# Nanobody variants against an Actinomycetes carrier domain-containing protein

The target was a carrier domain-containing protein from Actinomycetes.

Target sequence: MADVDTSATRQGPQGLDGLAAALAQAWHGVLGSLPGDDSDFYEAGGTSIDAARIASQAAEFAPDVEDLDVALMTALLDEARFGDVRRLGLESIDRARGGSA

Starting nanobody, numbered sequentially rather than by an antibody scheme: EVQLVESGGGVVQPGGSLRLSCAASGFTVEDADVYWYRQAAGIERELIASIFDGDLTLYVDSVKGRFTISRDNSENTMYLQMNSLRAEDTGLYYCAADPDGYVPRRRDRLYWGQGTLVTVSS

Predicted complex (target, then binder):
């Protein structure tokens, strides 16, 4: 058996709760606070460049999903609430993986 | 007082190139977040490219590798270089800006240009 099976771990998420962890880690790294579902991006001091940074880092969780970084950045700027951003990100992943035709 | 004026649109064949310009007045592009949006017929305006703090850019996947957003702080002008154009790139292209990207605030304050039309047809 080979130890080369890192594609599922590196390229794609194991489960959708993995996005929540990646997003929370990016948020914490950029803004300095751990988010809960009711955390508000602007109340945490988030600026537009912070949103781009969080989105870019979190999107690396699912590099196979087209436009996840843009979707997360847009959600941070427009919805602001961590729980909503997570939900919209999960919807983007689901759409990309379920919308075959 | 804040104004954005796009130019550079036109008719081009598939595979061709265009450079769009967005001249800004009333704020300094160096301090701003700059966006390009595209609106195809019958569709809502979609974000296609963003540039922040000079270095950080984000693009939708449909334009990555073909389009480049940039700015020239000395001319207070933003650009979108569009290469390898396809029919699906046809649409009205808008620049938009938040004049101060370092202030945390809700996103209902973007300024918009009037748009410049790009038609890609064979």
């Amino acid at each position: 058996m080979a130890d080369v099976d890192t594609s599922a771990t590196r390229q794609g998420p194991q489960g959708l709760d993995g996005l929540a962890a990646a997003l929370a880690q990016a948020w914490h790294g950029v803004l300095g606070s751990l988010p809960g579902d009711d955390s508000d991006f602007y109340e945490a001091g988030g600026t537009s460049i912070d949103a781009a940074r969080i989105a870019s880092q979190a999107a690396e969780f699912a590099p196979d999903v087209e436009d996840l970084d843009v979707a997360l950045m847009t959600a941070l700027l427009d919805e602001a609430r961590f729980g909503d951003v997570r939900r919209l990100g999960l919807e983007s992943i689901d759409r990309a993986r379920g919308g075959s035709a | 007082e804040v104004q954005l004026v796009e130019s550079g649109g036109g008719v081009v064949q598939p595979g061709g190139s265009l450079r769009l310009s967005c001249a800004a007045s009333g704020f300094t592009v160096e301090d701003a977040d700059v966006y390009w949006y595209r609106q195809a017929a019958g569709i809502e305006r979609e974000l296609i490219a963003s540039i922040f703090d000079g270095d950080l850019t984000l693009y939708v996947d449909s334009v990555k590798g073909r389009f480049t957003i940039s700015r020239d702080n000395s001319e207070n002008t933003m650009y979108l270089q569009m290469n390898s154009l396809r029919a699906e790139d046809t649409g009205l292209y808008y620049c938009a800006a938040d004049p101060d990207g370092y202030v945390p605030r809700r996103r209902d304050r973007l300024y918009w240009g009037q748009g410049t039309l790009v038609t890609v047809s064979s």

Every structure and binding outcome here came from computation, and none was measured.

## 1. Y102W

In the Y102W mutant, predicted binding was weaker than in the starting design, which remained the baseline. Tyr102, in the binder's CDR3, only grazed target Thr47. Tryptophan packed against that threonine, but binder Phe52 lost its contact with target Ile49, and binder Leu58 and Lys64 lost theirs with Asp69. The larger ring may have shifted the rest of the interface.

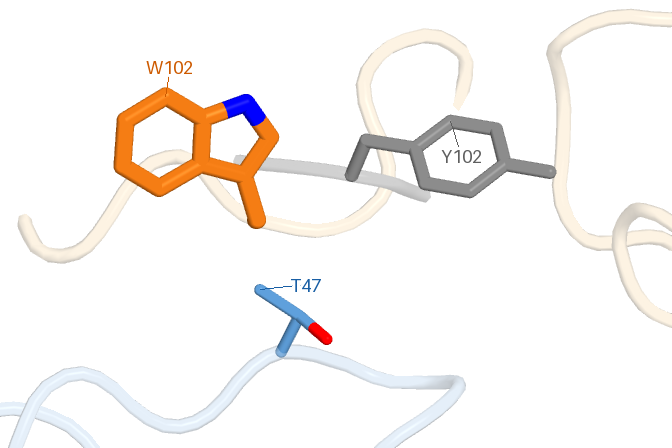
Y102W beside target Thr47, with the old binder overlaid on the new pose, the old side chain gray, the new one orange and target residues blue. These views use one predicted model apiece and draw its polar contacts as dashes; some don't hold up in repeat predictions, and the text doesn't count them.

## 2. P104F

The predicted effect of P104F, judged against the baseline, was a reduction in binding. The CDR3 proline rested on target Gly45 and Thr47, whereas phenylalanine reached Phe41, Tyr42, Leu76 and Leu77. Binder Tyr35 and Arg107 also gained contacts with Leu77, but binder Leu56 left target Ala52 and Lys64 lost its salt bridge to Asp69. The extra hydrophobic contact apparently did not compensate.

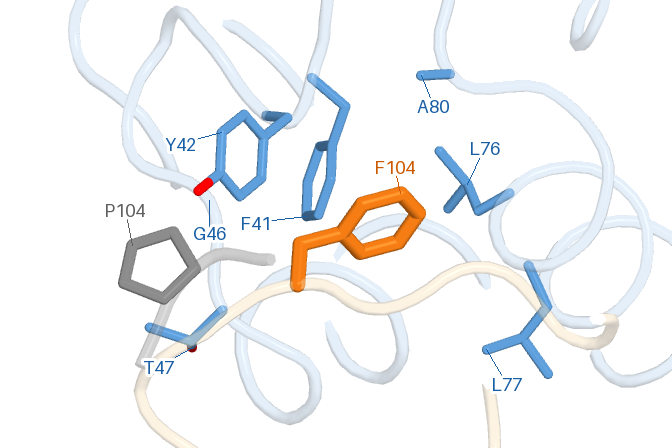
P104F among target Phe41, Tyr42, Thr47, Leu76 and Leu77.

## 3. R105L

The R105L replacement compromised predicted affinity. Arg105 in CDR3 had only brushed target Tyr42, and the leucine mutant could not be placed reliably, so contacts could not explain the loss.

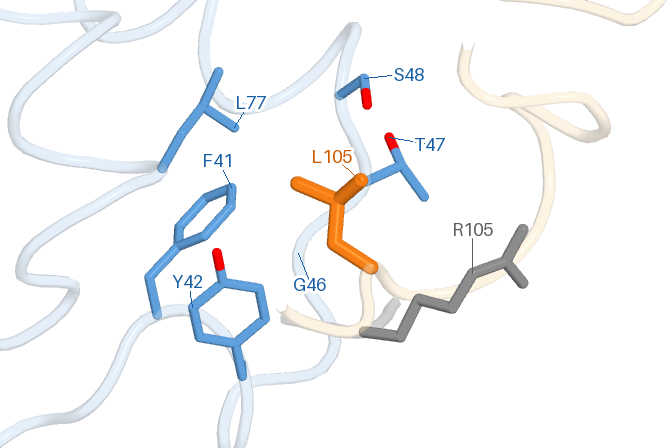
R105L with target Phe41, Tyr42, Gly46, Thr47, Ser48 and Leu77.

## 4. Y35F/D108R

Per the model, Y35F/D108R probably boosted affinity, and it became the baseline. In CDR1, Tyr35 had lightly touched target Ser48 and Leu77, while phenylalanine made no lasting contact. In CDR3, Asp108 had no consistent partner, while arginine skimmed target Tyr42, Gly46, Thr47, Ser48 and Leu77. A positive charge may have suited this acidic target, but neither replacement was tested alone.

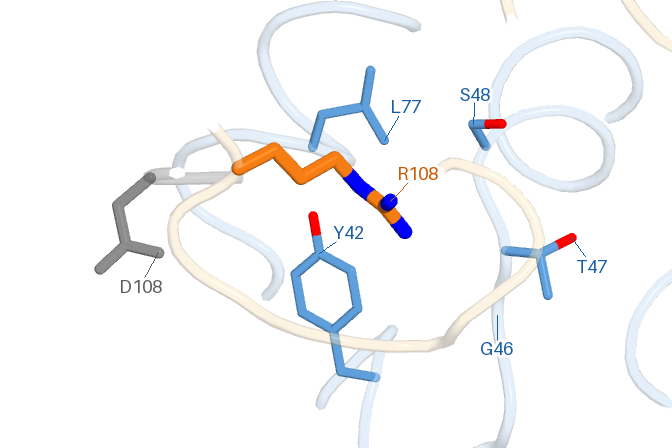
D108R near target Tyr42, Gly46, Thr47, Ser48 and Leu77.

## 5. G101N

The G101N mutant was predicted to bind more weakly than the baseline. Gly101 in CDR3 hydrogen-bonded through its backbone to target Ser48, including a bond between the two main chains. Asparagine kept only a faint contact, and binder Lys64 lost its salt bridge to target Asp69. Such a close backbone approach probably left little room for a side chain.

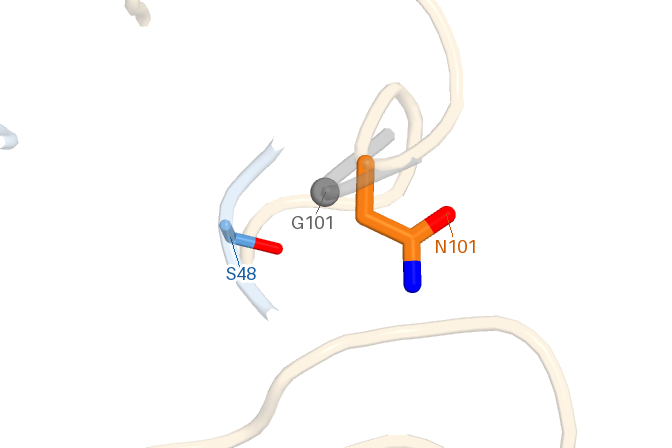
G101N beside target Ser48.

## 6. F52Y

With F52Y, modelled binding was weaker than in the baseline. Phe52 in CDR2 lay against Ser48, Ile49, Ala52 and Met73 on the target's helices. Tyrosine kept the first three but lost Met73, suggesting that a hydroxyl fitted poorly in this largely nonpolar patch.

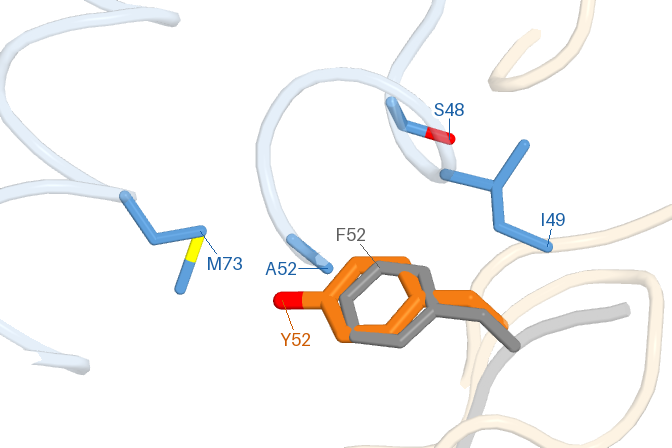
F52Y with target Ser48, Ile49, Ala52 and Met73.

## 7. R105K

The computed effect of R105K was neutral, and the baseline kept arginine. In place of a glancing contact with target Tyr42, lysine made a backbone hydrogen bond to it. Binder Pro104 and Arg108 gained packing against target Gly46 and Leu77, respectively, and binder Arg106 formed a salt bridge with Glu43. These additions brought no evident advantage.

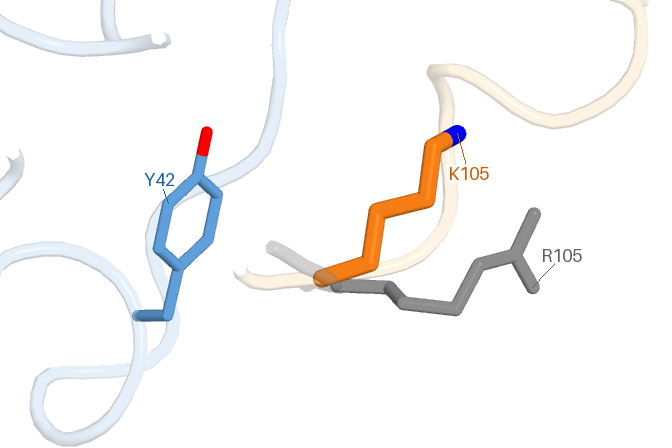
R105K beside target Tyr42.

## 8. L56W/G101L

The L56W/G101L pair lowered predicted affinity. In CDR2, tryptophan kept leucine's contacts with target Ile49 and Ala52 and added Arg53 and Ser56. Leucine at 101, however, gave up the backbone hydrogen bonds to target Ser48, and binder Leu58 and Arg106 also lost contacts. Given G101N, removing the glycine was a plausible cause, though the tryptophan's own effect remained unknown.

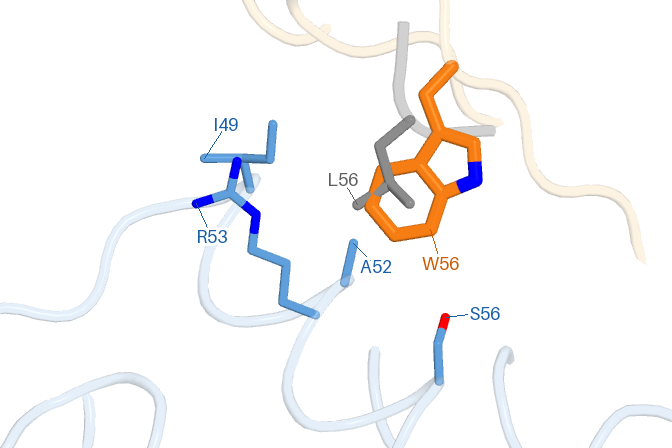
L56W with target Ile49, Ala52, Arg53 and Ser56.

## 9. F52W

According to the model, F52W probably lowered affinity. Tryptophan still packed against target Ser48, Ala52 and Met73, but no longer against Ile49. Both larger aromatics had each lost one of phenylalanine's packing partners, which suggested a site closely matched to the plain phenyl ring.

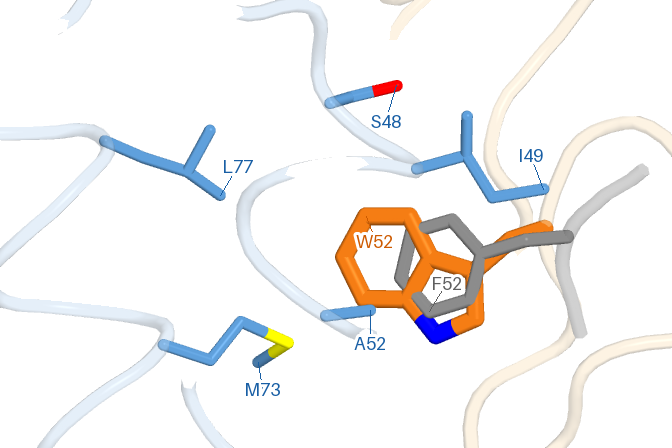
F52W among target Ser48, Ile49, Ala52, Met73 and Leu77.

## 10. R108N

The R108N mutant was predicted to bind far more weakly than the baseline. Asparagine kept none of arginine's light contacts. Binder Pro104 also came away from target Gly45, and binder Arg106 lost its salt bridge to Asp40 and its packing against Tyr42. Arg108 mattered more than its own contacts implied, perhaps because its length and charge helped position CDR3.

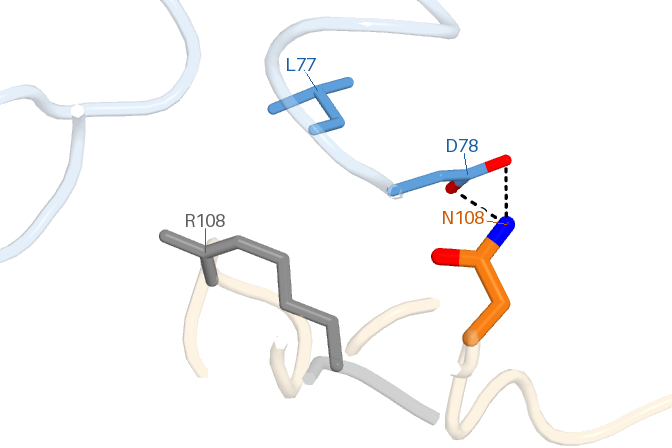
R108N near target Leu77 and Asp78, with the old binder overlaid on the new pose.

## 11. L56Y

In the L56Y mutant, predicted binding was stronger than in the baseline, and the replacement was carried forward. Tyrosine preserved the packing against target Ile49 and Ala52, extended it to Arg53 and hydrogen-bonded to Ser56. Binder Arg106 also gained a hydrogen bond to the backbone of target Asp78. A ring with a polar tip seemed to suit this helix, where nonpolar residues bordered polar ones.

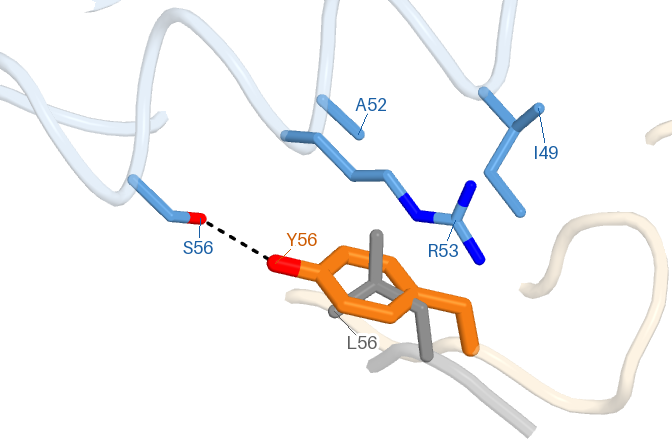
L56Y with target Ile49, Ala52, Arg53 and Ser56.

## 12. S50G

Judged against the baseline, S50G was predicted to be neutral, and it was not kept. Glycine removed a marginal contact between CDR2 and target Met73. CDR3 gained interactions with target Asp40, Tyr42 and Glu43, while binder Tyr56 lost target Arg53 and Ser56, and binder Leu58 lost Ala52. The gains and losses may have cancelled.

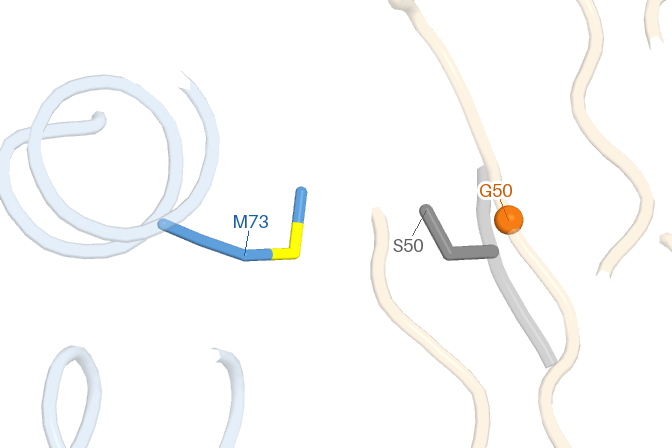
S50G beside target Met73.

## 13. L58F

The L58F replacement compromised modelled affinity. Leu58 in CDR2 sat against target Ala52 and Met73, and phenylalanine kept both while adding Asp69 and Val70. The contacts did not explain the decline, although a bulky ring beside an aspartate may have been unfavorable.

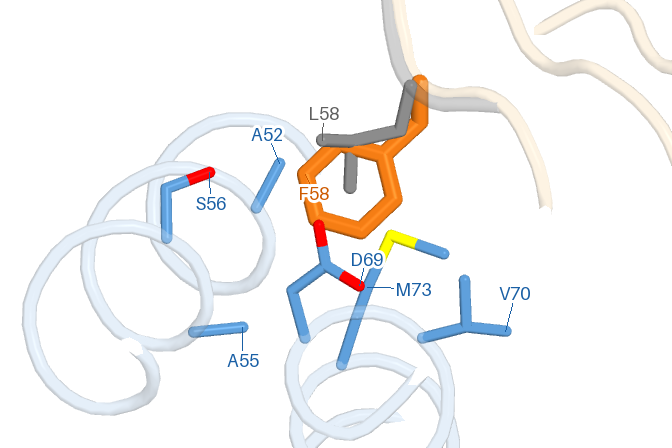
L58F among target Ala52, Asp69, Val70 and Met73.

## 14. Y56T/L58Y

Per the model, Y56T/L58Y probably lowered affinity by a large margin. The old CDR2 side chains together had contacted target Ile49, Ala52, Arg53, Ser56 and Met73. The mutant gave no trustworthy binding arrangement, so its contacts were unknown, and the loss could not be assigned to either replacement.

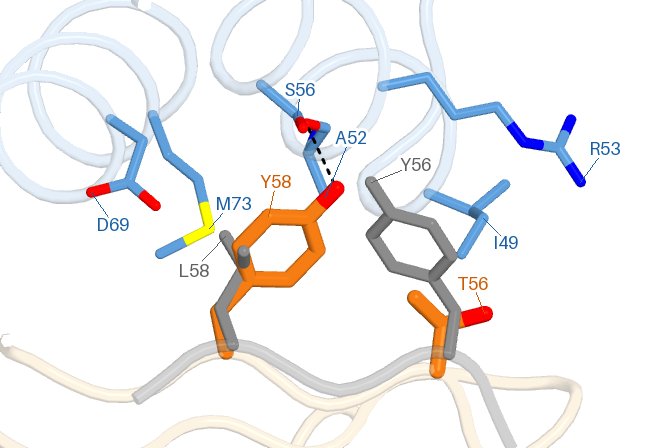
Y56T/L58Y with target Ile49, Ala52, Arg53, Ser56, Asp69 and Met73.

## 15. Y59R

The Y59R mutant was computed to bind more weakly than the baseline. At this CDR2 position, tyrosine and arginine both only grazed target Val70, so the contacts offered no explanation.

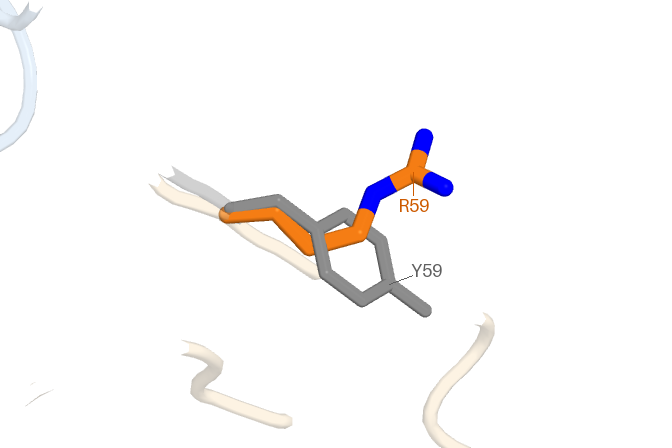
Y59R, with no target residue close enough to be drawn.

## 16. D53F

With D53F, predicted binding was weaker than in the baseline. Like the CDR2 aspartate it replaced, phenylalanine scarcely reached target Ile49. Meanwhile, target Asp78 lost its hydrogen bond from binder Arg106 and its salt bridge with Arg107. The ring apparently gained no packing to offset those losses.

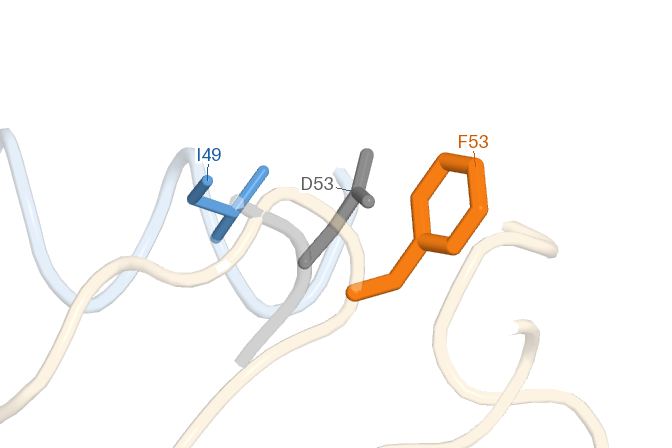
D53F beside target Ile49.

## 17. R105G

The predicted effect of R105G was an improvement, and the mutant became the baseline. Arginine's slight contact with target Tyr42 gave way to a hydrogen bond between the backbones of binder Gly105 and target Gly46. Binder Arg107 and Arg108 engaged Tyr42, and Arg108 packed against Leu77. In exchange, binder Pro104 lost target Gly45, and Arg106 lost Tyr42 and Asp78. Glycine may have allowed a loop shape less accessible to arginine, lysine or leucine.

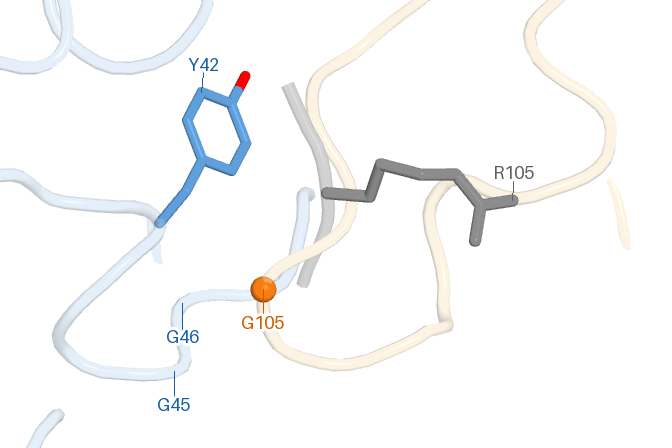
R105G with target Tyr42, Gly45 and Gly46.

## The final design and what the predictions favor

The best design overall carried Y35F/L56Y/R105G/D108R. It was predicted to bind far better than the start, with a confidently modelled interface.

Final sequence: EVQLVESGGGVVQPGGSLRLSCAASGFTVEDADVFWYRQAAGIERELIASIFDGDYTLYVDSVKGRFTISRDNSENTMYLQMNSLRAEDTGLYYCAADPDGYVPGRRRRLYWGQGTLVTVSS

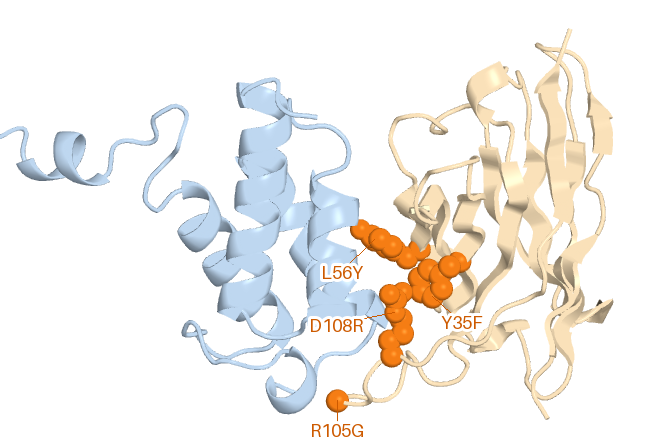
The whole final complex, with the target pale blue, the binder pale orange and side chains that differ from the start as orange spheres.

Against the target's helices, the predictions favored closely fitted CDR2 side chains: phenylalanine at 52 over Ser48, Ile49, Ala52 and Met73, tyrosine at 56 reaching Ser56, and leucine at 58 on Met73. Binder Asp33 hydrogen-bonded to target Ser48, and framework Leu47 and Val60 covered target Val70, though these positions were never varied.

In CDR3, they favored glycines at 101 and 105 for backbone hydrogen bonds to target Ser48 and Gly46, with proline at 104 against Thr47. They also favored arginine at 108, which in the final model packed against target Leu77 and formed a salt bridge with Asp78.

They argued against adding a side chain at binder position 101, putting asparagine at 108, leucine at 105 or arginine at 59, and introducing bulkier aromatics at 52, 53, 58, 102 or 104. On this target, touching more residues was a poor guide to predicted affinity, and fit and backbone access appeared to matter more.